The target is a TY-Chap central domain-containing protein from Chloroflexota, possibly just one domain of it: MVFKRPAKKQNEADLQSYASTVAQILLGIGIDPQQAAMPVQQGYGWNFKRGSALVEIYIAVHEGVGYLQVLSPLIELPQANLLPLYRRLLEINLQITAAALGIHNDVVYVFHERPLEGMDAKEAGDIINMIGGYADDLDDKLVQEFGGRLYGRI

The starting design is a 70-residue minibinder: RIIQPNYADAYRLKKIEETEDDDEKEEAAERMIRRLERQKERRGEGEEDEAEDEFLRRAKEALEKVRRRQ

Predicted structure:
Amino acid sequence: MVFKRPAKKQNEADLQSYASTVAQILLGIGIDPQQAAMPVQQGYGWNFKRGSALVEIYIAVHEGVGYLQVLSPLIELPQANLLPLYRRLLEINLQITAAALGIHNDVVYVFHERPLEGMDAKEAGDIINMIGGYADDLDDKLVQEFGGRLYGRI
Amino acid sequence: RIIQPNYADAYRLKKIEETEDDDEKEEAAERMIRRLERQKERRGEGEEDEAEDEFLRRAKEALEKVRRRQ
């Protein structure tokens, strides 16, 4: 369970402003935000490739509070030797900055989530670049060491 | 927390459906089906996930189509 404290409730105009900020960041790194945009049930979403890695960006609301979430699926879990992999993920979690590794539905992710309140464009851009960098670095290393399958490979 | 937990599966399924190589498509679809069935089994019969069930249906459809061509 992630510890959370109440934060300011988010409105749609604020979400649109943050979505525009993300779109400008994507433009600045050479990604067409209209092409990267994807329909989501609530909020805004984008995806693009960075090297081998798929990067996903969300502006979403949870219990009335808006968040930026940037994440990347890295690998599908291998069939065996999961305990050494899990230990390695925990060790990496103490070595990376402002990011976390986790497992959801047999896929290893690297991710960052923060409230939208107080975030400026530089912070958002740094987060997107950081998660993309970790994802591109880690996916190949984990497959090399433990097997499994790169998420972006069919 | 992953607010959109099914997006990675949606992306992979789309790539499987777009794959032109029949052998590659068949193998990927079979892997996807096995993973989704394990997820459904862990979820339990009383817990519904409409998106995961739809992904499972699409993966099975992709597999059936490639096998009928063989």

The site on the target centres on strands carrying aromatic and aliphatic side chains, including Y58, Y67, L71 and Y109, alongside the acids E56, E76 and E113. Loops add N105, D106 and the stretch from R149 to I154. The structures and binding effects described here may be plausible, but all are computed rather than measured. Each variant edits the reference, meaning the best binder so far. At first that is the starting design, which has no reliable placement on the target and so no contacts to describe.

What does I3->Y + R12->Y + A28->M + R38->K do to the starting design?

Result: The variant ranks about the same, and the reference stays. Y3 lies against target A60, H62 and Y67 and hydrogen-bonds to E113. Y12 hydrogen-bonds to target E76, M28 meets target G152 and I154, and K38 forms a salt bridge with target D106. These plausible contacts bring no clear gain.

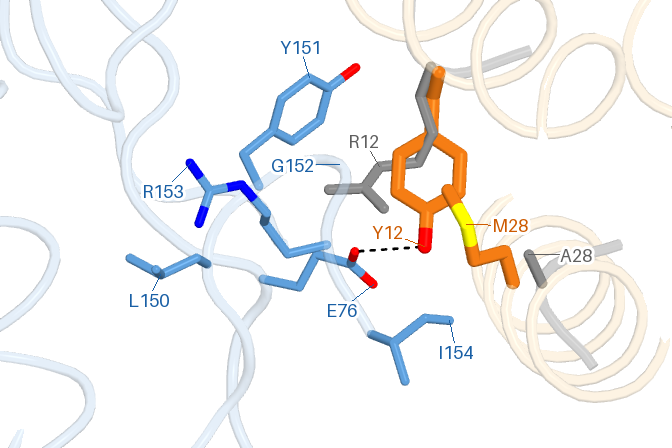
R12->Y + A28->M near target E76 and L150 to I154, with old side chains gray, new ones orange and target residues blue. Only one of the repeated predictions is pictured each time, with dashes for its possible hydrogen bonds; some don't hold up in repeat predictions, and the text doesn't count them.

How does I2->V + Y11->F + I16->R + R31->N fare, spanning the binder's opening loop and first two helices?

Result: Predicted affinity decreases. Neither design settles convincingly on the target, so contacts cannot explain the difference.

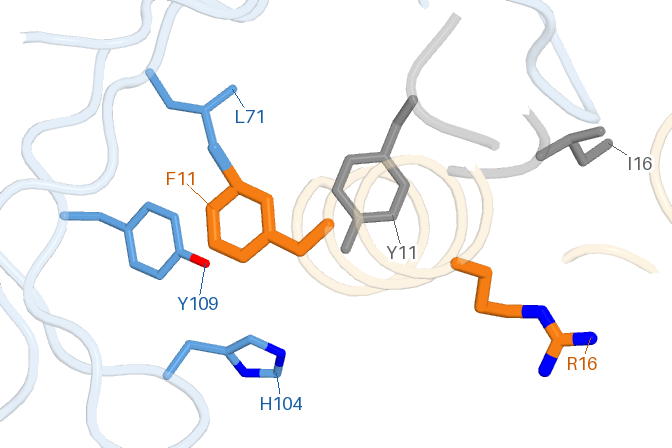
Y11->F + I16->R near target L71, H104 and Y109, with the old binder laid onto the new pose.

What about A28->Q + R42->Y, both in helix 2?

Result: This pair ranks worse. It enlarges a small side chain and removes a positive charge, but the binder's placement remains too uncertain to say which matters.

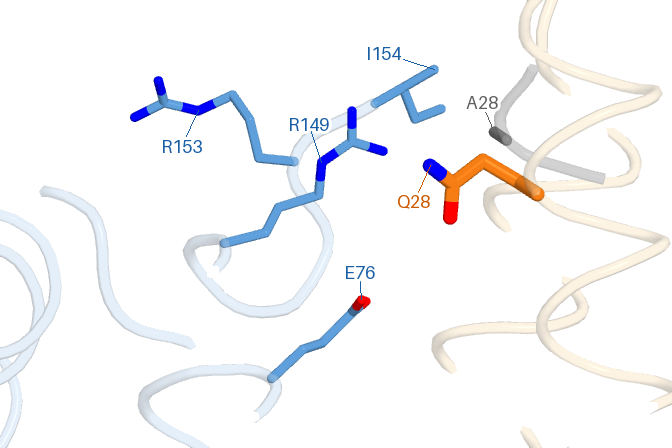
A28->Q beside target E76, R149, R153 and I154.

What comes of R12->K + E24->D + A28->L, two charge-preserving edits and a larger hydrophobic side chain?

Result: The variant is predicted to bind worse, again without a dependable structure to interpret. The starting design remains the reference.

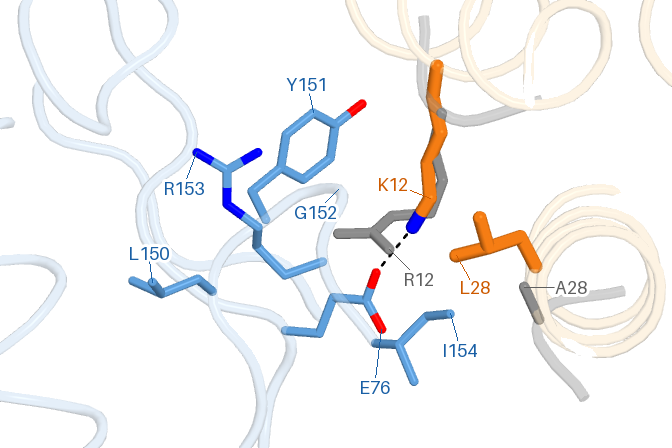
R12->K + A28->L near target E76 and L150 to I154.

What happens with R1->P + I2->L + P5->I + Q39->A, which rewrites the opening loop and trims a side chain in helix 2?

Result: Predicted affinity increases, and this becomes the reference. The binder now has a defined placement, with I5 against target H104 and Y109 and A39 against target N105. P1 and L2 only graze the target, around E113. Isoleucine plausibly suits the two rings, and alanine may let its helix approach closely, though no edit is tested alone.

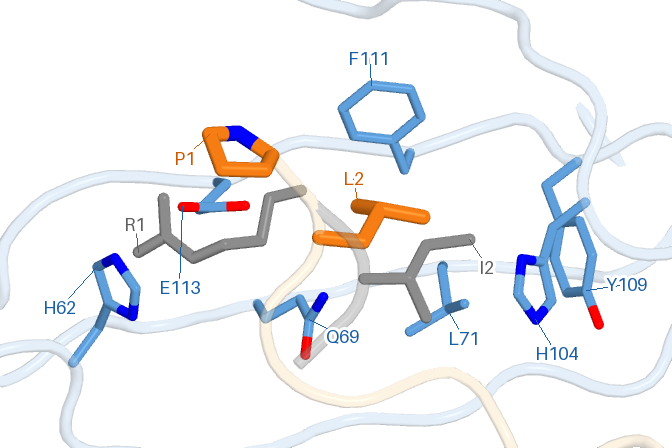
R1->P + I2->L near target H62, Q69, F111 and E113.

In helix 1, R12 forms a salt bridge with target E76, rests on Y151 and hydrogen-bonds to the backbone of Y151 and R153. In helix 2, E24 just brushes target I154. What does R12->K + E24->N change?

Result: Predicted affinity is essentially unchanged, and the edits are not kept. K12 reproduces arginine's contacts, suggesting that either long, positive side chain can serve here. N24 has no lasting partner, and binder R35 no longer presses against target N105.

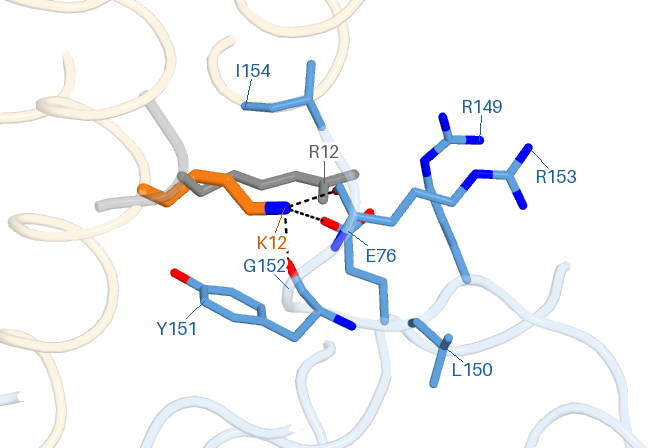
R12->K beside target E76 and R149 to I154.

Along helix 2, A28 touches target I154 and R38 pairs with target D106. How does A28->I + R38->Y compare?

Result: It ranks far worse and can no longer be placed reliably. Tyrosine cannot replace the salt bridge, which is one likely cost. Branched isoleucine may also fit poorly, although the earlier M28 shows that a larger residue can be accommodated in some settings.

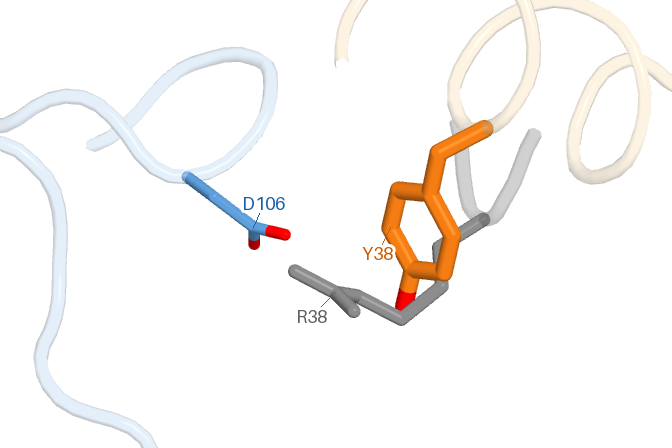
R38->Y next to target D106.

Y7 in helix 1 lies against target M38, V40 and Y58. R35 in helix 2 runs along target N105, D106 and V107, hydrogen-bonding to the N105 backbone, and A39 also touches target N105. What follows from Y7->R + R35->K + A39->I?

Result: Predicted affinity is much lower, with no trustworthy placement. Lysine offers fewer hydrogen bonds than arginine, and isoleucine may crowd the target loop, but a new charge beside a hydrophobic patch could also be responsible.

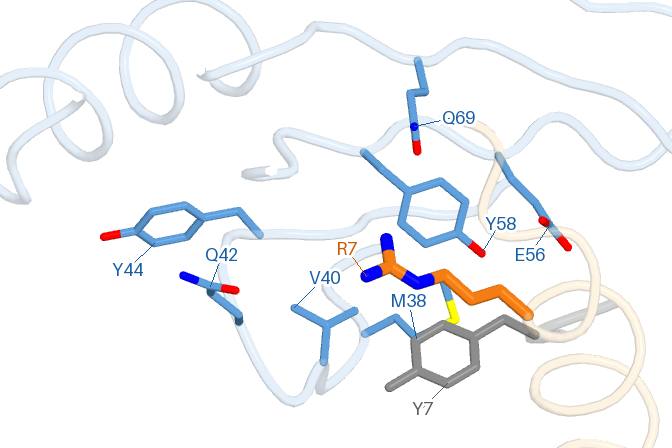
Y7->R among target M38, V40, E56 and Y58.

I16 in helix 1 makes a hydrophobic contact with target I154, while R42 in helix 2 forms a salt bridge with target D106. What is the effect of I16->S + R42->L?

Result: The variant is predicted to bind worse, and its position becomes uncertain. Both edits plausibly remove a chemical match, since serine offers little hydrophobic surface and leucine has no charge.

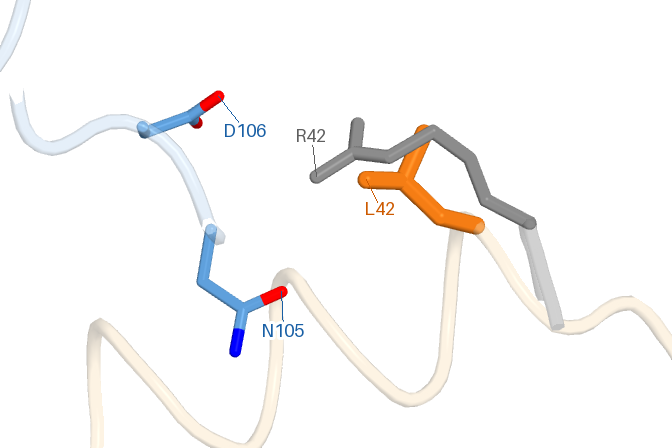
R42->L beside target N105 and D106.

What about Y7->Q + R12->K? The binder's tyrosine covers target M38, V40 and Y58, and its arginine links target E76 with the backbone of Y151 and R153.

Result: The variant ranks better and becomes the reference. K12 keeps the arginine's partners, Q7 touches only target Y58, and binder R31 loses a salt bridge to target E76. The earlier neutral result with K12 hints that Q7 matters, but that variant carried another edit, and the reduced contacts do not explain the gain.

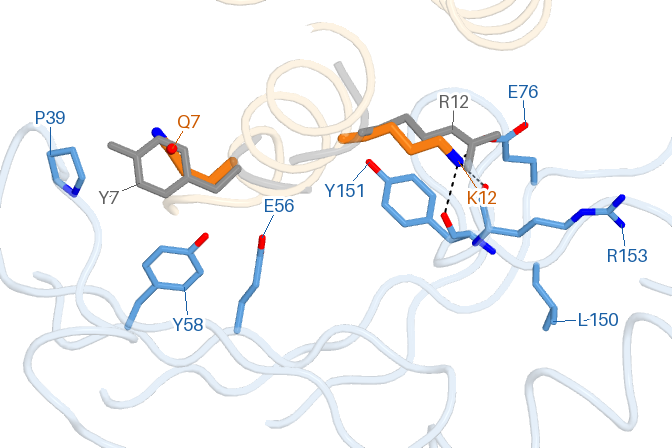
Y7->Q + R12->K with target Y58, E76, Y151 and R153.

Y11 in helix 1 rests on target N47 and L54, K12 holds target E76, Y151 and R153, and E52 in helix 3 hydrogen-bonds to target N105. Where does Y11->T + K12->R + E52->K land?

Result: Predicted affinity decreases sharply. T11 and K52 scarcely reach the target, and R12 keeps only target Y151. Binder A8 also loses its packing against target P73 and Y151, despite some gains elsewhere. Since arginine served at position 12 before, the other two edits are the likelier causes.

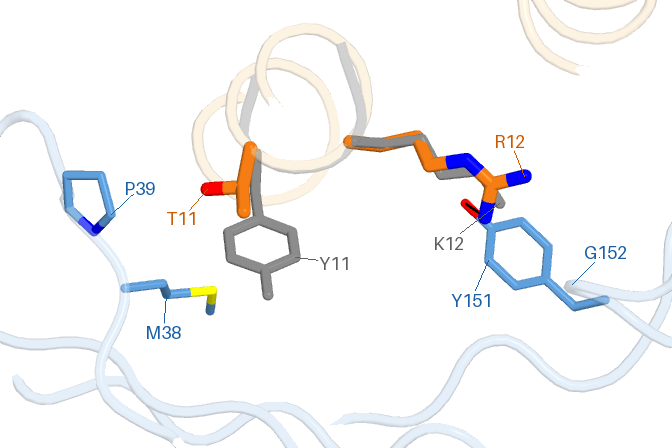
Y11->T + K12->R near target M38, P39, Y151 and G152, with the old binder laid onto the new pose.

A8 in helix 1 sits against target P73 and Y151, with backbone hydrogen bonds to target E56 and Y151. E52 still bonds to target N105. What does A8->T + E52->A bring?

Result: Predicted affinity is much higher, and both edits are carried forward. T8 hydrogen-bonds to target E56 and nestles among P73, Y109 and Y151, keeping the backbone bond to Y151. Threonine's hydroxyl and methyl groups seem well suited to this partly acidic, partly aromatic pocket. A52 hardly touches target N105, but removing an acid near target D106 might help too.

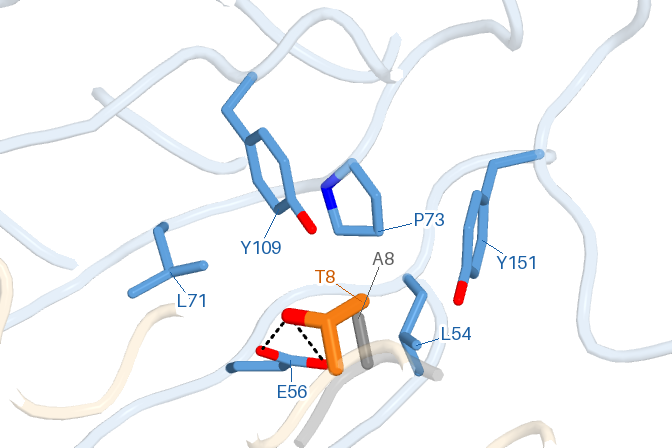
A8->T among target E56, P73, Y109 and Y151.

R35 now forms a salt bridge with target E76 as well as holding the target's N105 to V107 stretch. I16 meets target I154, and A52 skims target N105. How does I16->V + R35->D + A52->E fare?

Result: It ranks far worse and has no dependable placement. Aspartate at position 35 would put a negative charge near target E76 and D106, making repulsion a likely contributor. The shorter V16 and restored E52 may add to the cost.

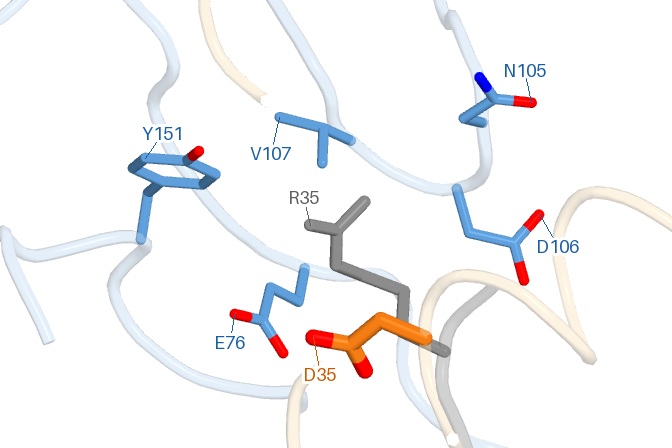
R35->D near target E76, N105, D106 and V107, with the variant laid onto the reference's pose.

And what of R35->D + R38->E? R35 has those same partners, while R38 only lightly contacts target Q79 and D106.

Result: The variant is predicted to bind far worse, and its placement is again unresolved. With I16 and A52 intact this time, the case grows that this face of helix 2 should not present acids to an acidic part of the target.

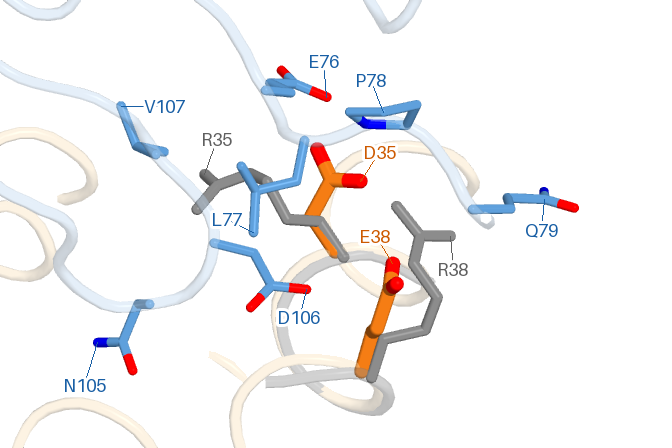
R35->D + R38->E near target E76, Q79 and D106, with the variant laid onto the reference's pose.

Q4 in the opening loop touches target Y58 and A60 and makes a backbone hydrogen bond to Q69. R35 pairs with target E76, and A39 fits against target N105 and D106. What happens with Q4->N + R35->K + A39->T?

Result: There is a large decrease in predicted affinity. K35 still holds the target's N105 to V107 stretch but misses E76. N4 keeps only target Y58, T39 keeps only target N105, and binder R43 and D49 lose their hydrogen bonds to that asparagine. Arginine's reach and alanine's compactness may both matter, though their effects are not separated.

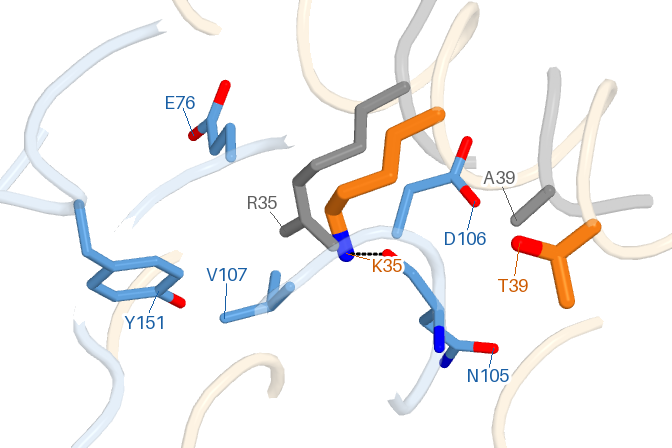
R35->K + A39->T beside target E76, N105, D106 and V107.

Q4 still contacts target Y58, A60 and Q69, nearby N6 hydrogen-bonds to target H104, and Y11 now leans on target M38 and N47. How does Q4->E + N6->S + Y11->N compare?

Result: Predicted affinity increases, giving a new reference. N11 hydrogen-bonds to target E56, while E4 and S6 make no persistent contact. The binder's tip rearranges, with P1 meeting target F111 and L2 gaining packing and a backbone bond at target H62, at the expense of some earlier contacts. The gain could come from the amide pairing with an acid, the shifted loop, or both.

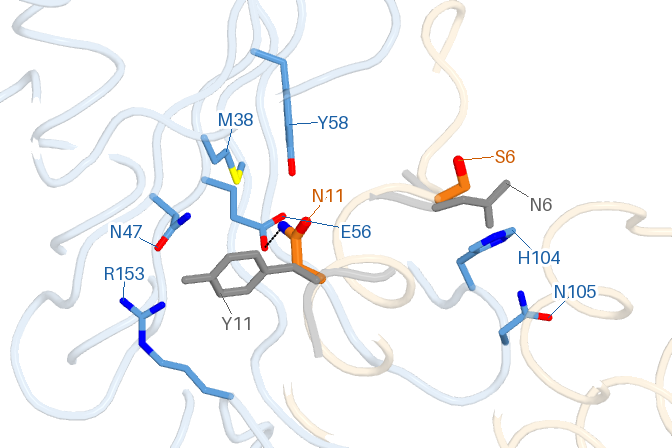
N6->S + Y11->N with target M38, N47, E56 and H104.

Q7 lies on target V40 and Y58, T8 fills the pocket beside target E56, D9 hydrogen-bonds to target Y151, and E24 touches target I154. What does Q7->R + T8->E + D9->Y + E24->V do?

Result: The variant ranks far worse and loses its defined placement. A plausible cause is glutamate at position 8, longer than threonine and charged like target E56. However, R7 has appeared in another steep decline, and the other edits may contribute.

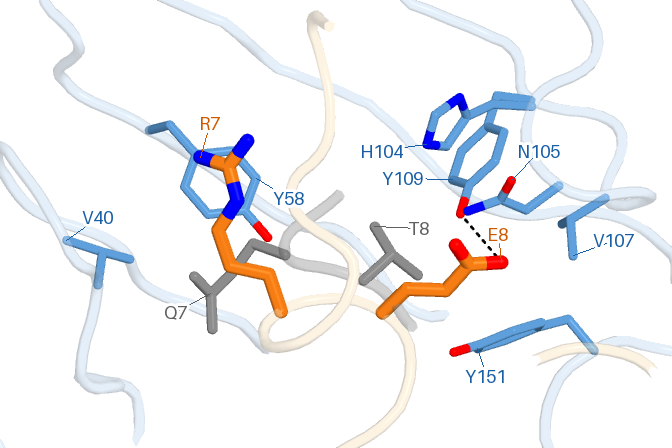
Q7->R + T8->E near target V40, Y58, Y109 and Y151.

The best design overall is the reference produced by Q4->E + N6->S + Y11->N, which also inherits R1->P + I2->L + P5->I + Y7->Q + A8->T + R12->K + Q39->A + E52->A. It ranks far better than the start and has a confidently predicted interface.

Its sequence is: PLIEISQTDANKLKKIEETEDDDEKEEAAERMIRRLERAKERRGEGEEDEAADEFLRRAKEALEKVRRRQ

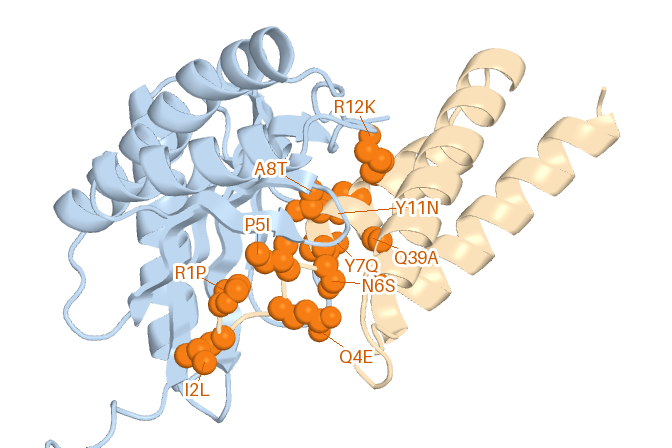
The final complex, with the target pale blue, the binder pale orange and side chains that differ from the start as orange spheres.

Against this target, the predictions favor a binder whose opening loop lays hydrophobic side chains across the strands while making backbone hydrogen bonds. Binder L2 and I3 cover target H62 and Y67, and I5 covers target L71, H104 and Y109. In helix 1 they favor compact, neutral hydrogen-bonding residues facing target E56, as T8 and N11 do, with neutral Q7 over target Y58. Position 12 suits a long, positive side chain that reaches the target backbone around Y151 to I154, while binder I16 and A28 give target I154 a hydrophobic surface.

In helix 2, the favored pattern is arginine at position 35 reaching target E76, positive residues at 38 and 42 near target D106, and a small alanine at 39 against target N105. Alanine also accompanies the largest gain at position 52 in helix 3. Because the edits always come in groups, these preferences remain inferences. With that caveat, the predictions argue against acids at binder positions 8, 35 and 38, arginine at 7, lysine at 35, branched side chains at 39, and replacing the isoleucine at 16.